Side-chain replacements in a minibinder against a Tegunavirus tail fiber assembly protein

The target, a tail fiber assembly protein from Tegunavirus, has the sequence: MKTKILKHIKGIKWSHNEDGGAYYKDVNGVDWYQQRNALPEGKIVVVVDSATNLVMVVIDSEPGKISLPVPLLCESVDVYQLECDMTTKKFESSYWNFENGQFVEVIKRNTPEENKTIQSQIIAECNTNIDILRDKVEYNLASDEDKKLLDIIKMYRIAVYDLDMANPTWPIKPF

The starting minibinder, of 66 residues, has the sequence: MSEEQKQIIERLKKLLDEGKITEEEYNRFKNAVENGSSSEIIAVLISLVAVLNDEVLVKLAKRVLS

Predicted complex (target, then binder):
């Protein structure tokens, strides 16, 4: 529960490309790689989505190996080096936020059975939308956008159906 | 890098050149494609289709799934 912030690198995001490599800067324009390479070893480092406070990565060994996770919708991350009781084992069992200098458990990670329930719910939503759009096409009531959306939802449904329920990467819902 | 990843990144570059996405978006989306394993690439591609609604990406997704 007790957490001490040793370093806080705020608002790291993409800056430019150079010599085939991507470069990132914090809110003060300071280079990410320079700051990463200066982090002391032996303390836990966490990477946090700047907008949602979601903890994305926990690293407990070598700061020089930190790879920034930049999901499709995440514009920037904050990087903290901490003294705390968070462990990789605790991180792997749940989703966490890092708020006001503290870890807040948001939700336990889903079991394969819970993921299968989510999958079934998503498939049912797809089926409903596909049924409506298919009927519009049959009766010549579908716009060009309706026809495009029908194709996209069908592909999305296949992608969701084929996911590994042990560790799924859920695609973004197109509707 | 797989052929699918190369084709997706190539399309993202064209969207950037056409001004349909920003350089920040291009690098963010490119990074997501490069970091995906072969099993994750289909999910990333479908997510890009959902976000960008681009006809070329839709055709690419159909080809990858067939």

At the outset, binder helices 3 and 4 lie against a helical face of the target, where nonpolar I152, M155 and Y156 adjoin charged K148 and D151, and against the target loop from T169 to P174. Binder helix 2 reaches target W14, V70 and L72. All structures and outcomes described here are computed predictions, with no affinity measurements behind them. Each step modifies the best design so far, called the template, and is compared with it.

1. With T22S+S39A+N53D, the predicted affinity of the binder for the target rises. In helix 3, A39 rests on target D162 and L163, where serine had no lasting contact. In a loop, D53 turns a marginal contact into a salt bridge with target K148, while position 22 remains unengaged. Either gain could contribute, but the pose also shifts, with binder E23 and N27 leaving target W14. This variant becomes the template.

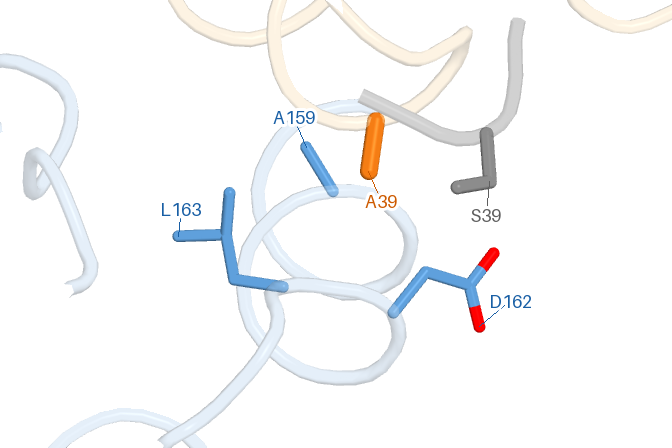
S39A near target A159, D162 and L163, with the old binder superposed on the new pose (old side chain gray, new orange, target residues blue). Only one of the repeated predictions is pictured each time, with dashes for its possible hydrogen bonds; the text follows the consensus of the predictions, so the two can differ.

2. The L12I+A50K change is predicted to hurt binding severely. Binder L12, in helix 1, has no stable target partner, whereas A50, in helix 3, sits against target I172 and P174. The variant cannot be placed reliably, plausibly because a long, charged lysine suits this nonpolar spot poorly.

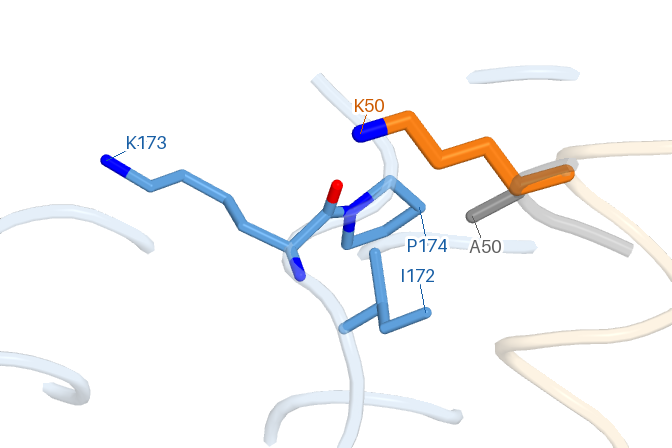
A50K, overlaid on the earlier pose, near target I172, K173 and P174.

3. Introduced into the binder, A43V+I46T+A50L gives a computed affinity that is badly compromised. In the template these helix 3 residues cover nonpolar target surface: A43 meets P171, I46 meets M155, Y156 and P174, and A50 meets I172 and P174. No dependable pose emerges. Enlarging the alanines may crowd the interface, while threonine brings a hydroxyl to a hydrophobic patch.

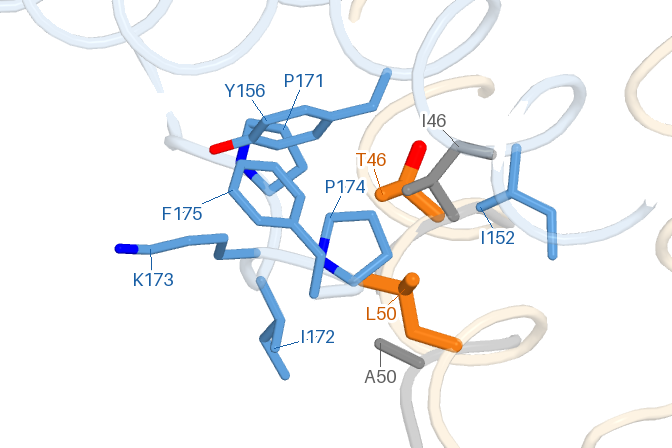
I46T+A50L, overlaid on the earlier pose, near target I152, Y156, I172 and P174.

4. Against the template, R28H+N31K likely wins on predicted binding. Neither helix 2 position holds the target steadily beforehand; afterwards H28 lies on target L73, while K31 stays free. Nearby, binder I21 gains target L72, and binder S22 and E23 form hydrogen bonds to target L68 and S67. The compact ring may help this segment settle, although its effect is not isolated. Both replacements are carried forward.

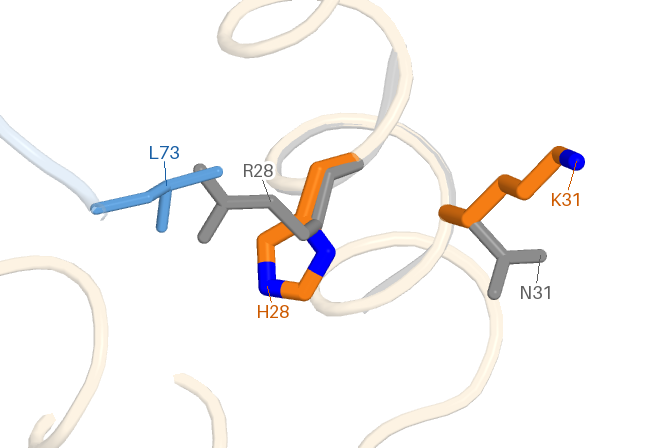
R28H+N31K with target L73, the old binder superposed on the new pose.

5. According to the prediction, E18D+A39S+A50L makes the binder much worse at holding the target. Binder E18, in helix 1, only grazes target G20, so the failure to find a credible pose more likely stems from helix 3. Serine reverses the earlier replacement beside target D162 and L163, and leucine may again be too large against target I172 and P174.

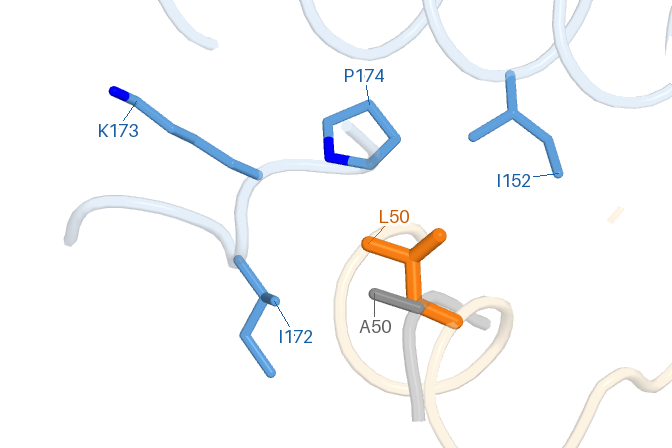
A50L among target I152, I172, K173 and P174.

6. With K20V+F29N+L65P, the modelled affinity falls steeply. Binder loop residue K20 is peripheral, but F29 in helix 2 covers target L72 and L73, and L65 in helix 4 covers target M155 and I158. Asparagine gives up an aromatic surface and proline can distort a helix, so either could explain why the variant has no trustworthy placement.

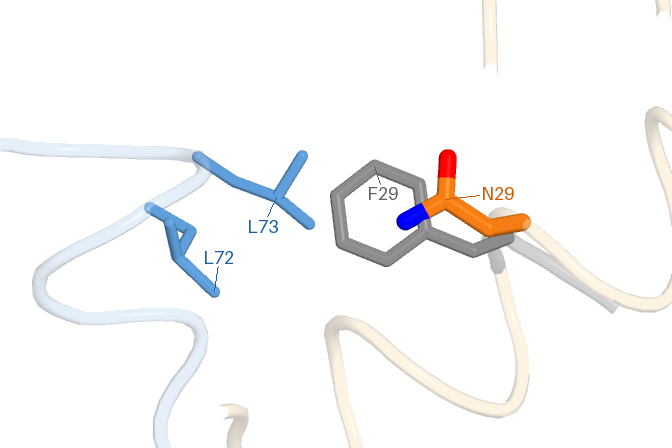
F29N, overlaid on the earlier pose, beside target L72 and L73.

7. The E23S+S47F+D53S change is expected to hurt binding greatly. In the template, S47 of helix 3 hydrogen-bonds to the backbone of target I172, and D53 pairs with target K148. The variant's pose is unresolved, but bulky phenylalanine lacks the necessary hydroxyl and serine lacks the charge. Binder E23 bonds to target S67 through its own backbone, so its side chain may matter less.

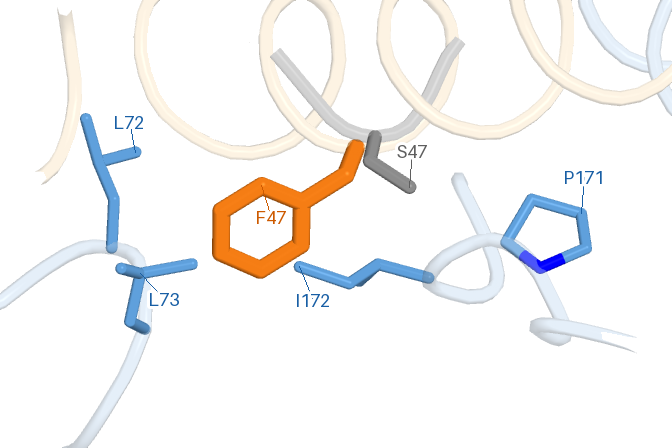
S47F, overlaid on the earlier pose, near target L72, L73, P171 and I172.

8. Once introduced, H28I+A43G+K62L gives a predicted affinity that is heavily compromised. The replacements remove the ring on target L73, the methyl group on target P171 and the helix 4 charge paired with target D151, respectively. Glycine may also loosen helix 3. With no reliable model of the complex, these effects cannot be separated.

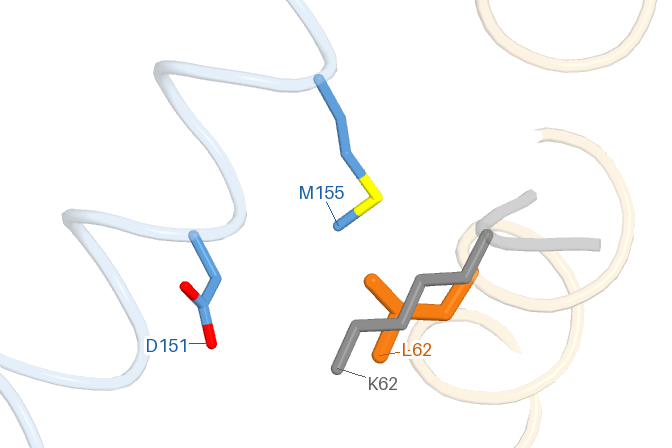
K62L beside target D151 and M155.

9. Against the template, E25D+H28R+I46V likely loses on computed binding, by a wide margin. In helix 2, E25 lies along the target loop from P69 to L73 and bonds to its backbone; D25 merely brushes target I172. Binder R28 trades target L73 for the backbone of W170, and binder residues 21 to 23 lose their hold, although V46 keeps target M155 and Y156. Release of that target loop may account for much of the loss.

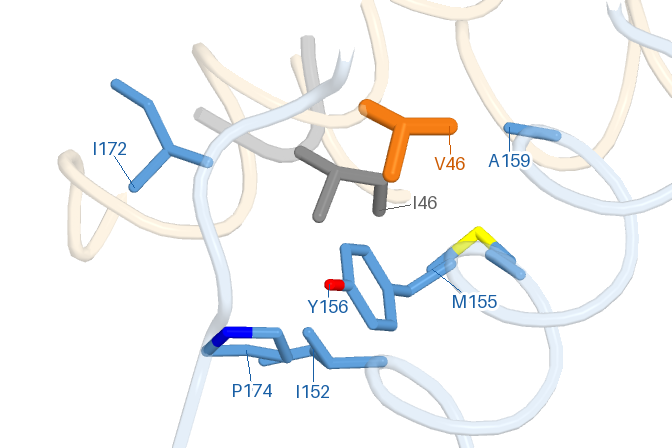
I46V among target M155, Y156, A159 and P174.

10. According to the prediction, E25D+A50V leaves the binder about as good at holding the target as before. Binder D25 retains target L72 but gives up the rest of that loop, and V50 meets target I172 and P174 as alanine did. Both appear tolerable, though their effects could cancel, and E25D alone probably does not explain step 9. The template is unchanged.

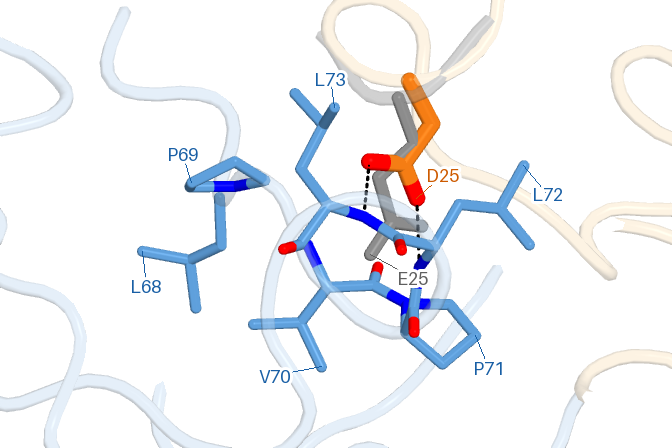
E25D along the target loop from L68 to L73.

11. With A39S+I42V+I46V, all in helix 3, the expected affinity falls. Binder S39 scarcely reaches target D162 and L163, on which alanine rested. The valines retain target A159 (from position 42) and M155 and Y156 (from 46), but binder A50 loses target I172 and binder A61 loses target M155. A smaller, more polar helix face probably fits less snugly.

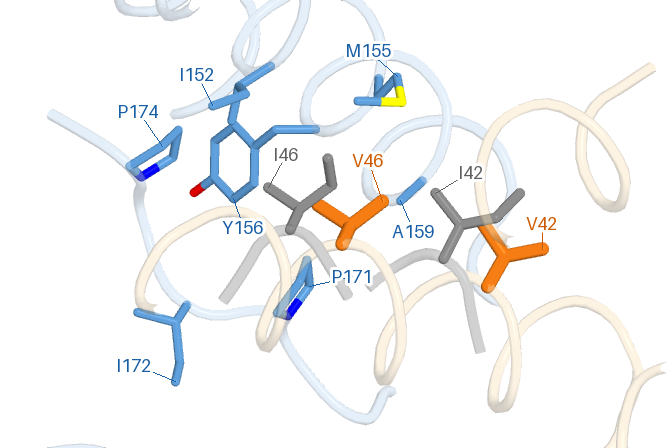
I42V+I46V facing target M155, Y156, A159 and P174.

12. The I42L+A50V+L65V change helps predicted binding. Binder L42 extends from target A159 to M155 and I158, and V50 adds target K173 to I172 and P174. The shorter V65 keeps target M155 but relinquishes I158. Fuller packing along helix 3 plausibly outweighs that loss, though no single replacement can be credited. All three enter the template.

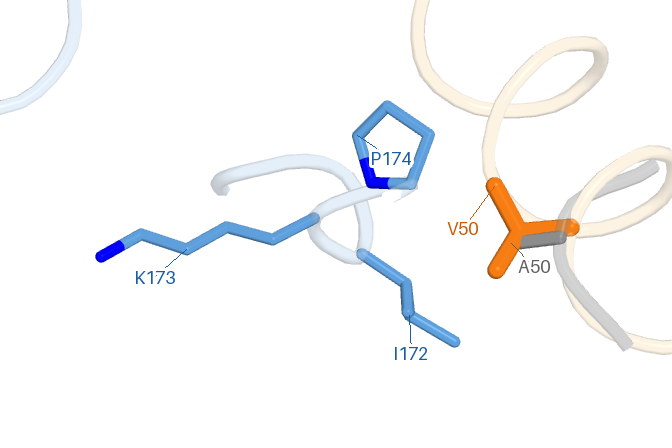
A50V against target I172, K173 and P174.

13. Introduced into the binder, S47I+V50E gives a modelled affinity that is severely compromised. No convincing pose is found. Isoleucine cannot reproduce serine's hydrogen bond to the backbone of target I172, and glutamate would place a charge against nonpolar target I172 and P174, a cost that neighbouring K173 may not repay.

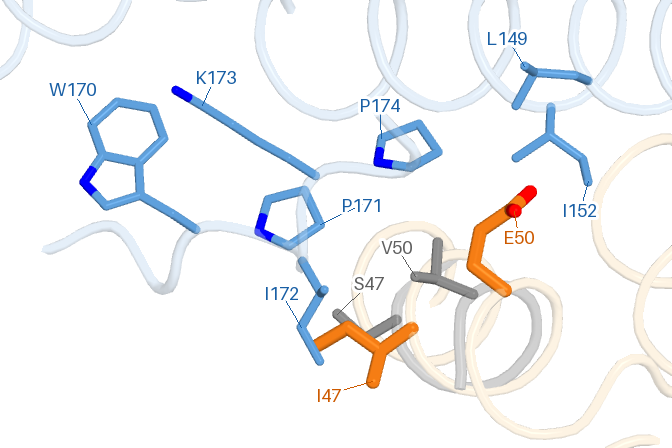
S47I+V50E, overlaid on the earlier pose, near target I152, I172, K173 and P174.

14. Against the template, A39G+V58N+A61Q likely loses heavily on predicted binding. Glycine removes the methyl group resting on target D162 and L163. In helix 4, polar amides replace A61, which touches target M155, and the more peripheral V58. The binder's placement becomes uncertain, perhaps through weaker nonpolar contact or less stable helices.

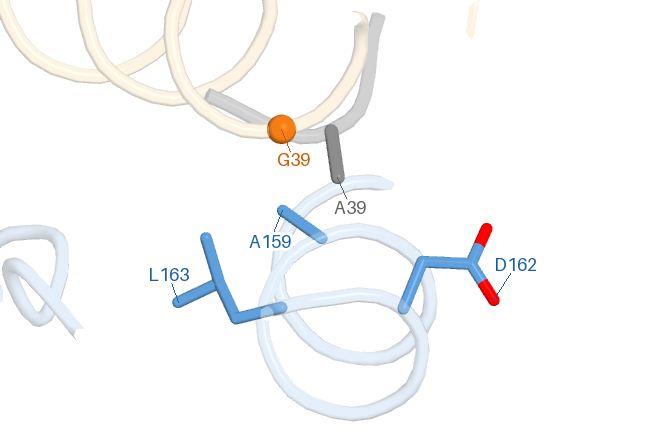
A39G, overlaid on the earlier pose, near target A159, D162 and L163.

15. According to the prediction, K6E+E18K+K62E makes the binder neither appreciably better nor worse at holding the target. The two helix 1 positions have little or no target contact, although adjacent binder G19 loses its backbone bond to target G20. Binder E62 still lies on target M155 but now faces D151 with a like charge. The former salt bridge thus seems dispensable, and its loss is an unlikely sole cause in step 8. The template is retained.

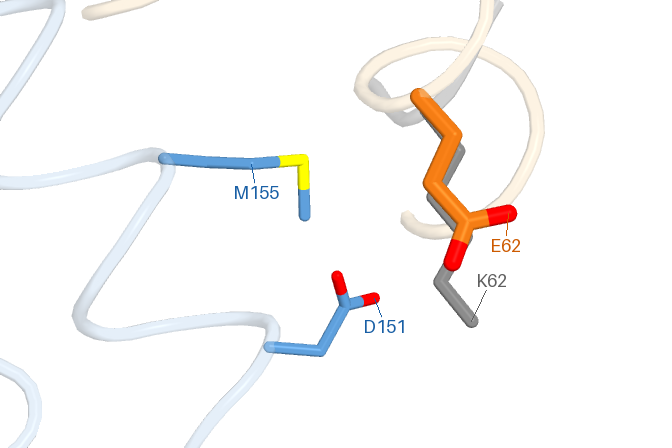
K62E beside target D151 and M155.

16. With E24Q+A43V+V51M, the computed affinity falls sharply. In helix 2, E24 lies against target V57, S67 and P69, which Q24 only skims. In helix 3, M51 exchanges target L72 for I172, and V43 adds target L163 and T169, while binder A39 loses target L163 and binder L42 loses target M155. The larger side chains may be displacing their neighbours from the surface.

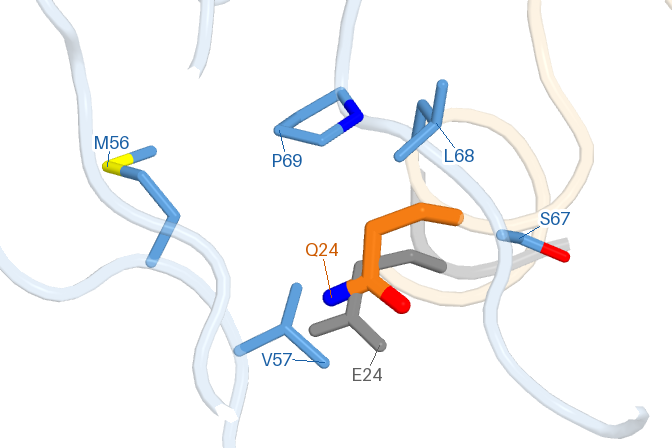
E24Q near target M56, V57, S67, L68 and P69.

17. The L42V+I46V change hurts binding in the model. Binder V42 retains only target A159, losing M155 and I158, and V46 keeps target M155 and Y156 but loses P171. As in step 11, the pair of valines seems too short to cover this face.

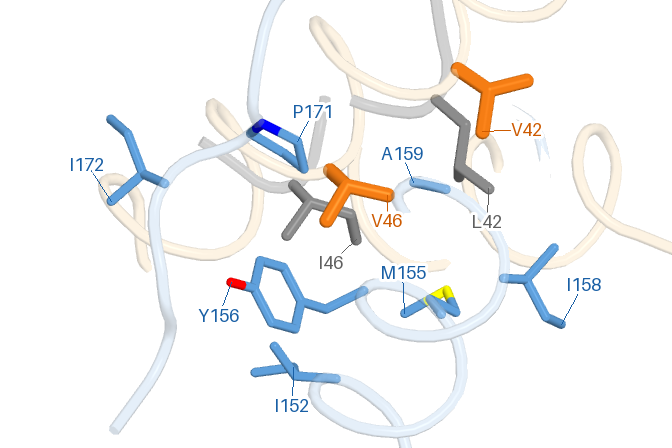
L42V+I46V facing target M155, Y156, I158, A159 and P171.

The best design is the template established in step 12, which carries T22S+R28H+N31K+S39A+I42L+A50V+N53D+L65V. It is predicted to bind far better than the starting design, and its interface is modelled with confidence.

Its sequence is: MSEEQKQIIERLKKLLDEGKISEEEYNHFKKAVENGSSAEILAVLISLVVVLDDEVLVKLAKRVVS

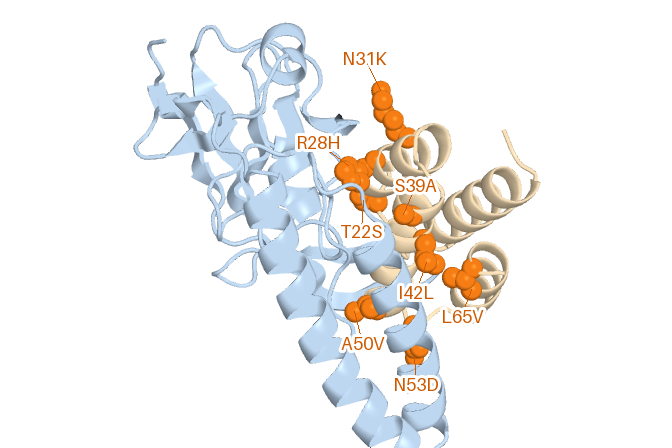
The final complex, with the target pale blue, the binder pale orange and the side chains that differ from the start as orange spheres.

The predictions favor a closely fitted, largely nonpolar helix 3. On the binder, this means alanine at 39 against target D162 and L163, alanine at 43 against target P171, and leucine at 42 and isoleucine at 46 around target M155. A small hydrogen-bonding serine at 47 suits the backbone of target I172, and alanine or valine at 50 suits target I172 and P174. On one flank, the favored designs set binder E24, E25, H28 and F29 along the target loop from S67 to L73, combining backbone hydrogen bonds with rings laid on leucines. On the other, acidic binder D53 and E55 pair with target K148, while the charge at binder position 62 appears to matter little.

Because the replacements come in groups, the cautions for individual positions are inferences. The predictions disfavor leucine or charged residues at binder position 50, bulky residues at 47, departures from alanine at 39 and 43, shortened side chains at 42 and 46, loss of the rings at 28 and 29, and glycine or proline in the contacting helices.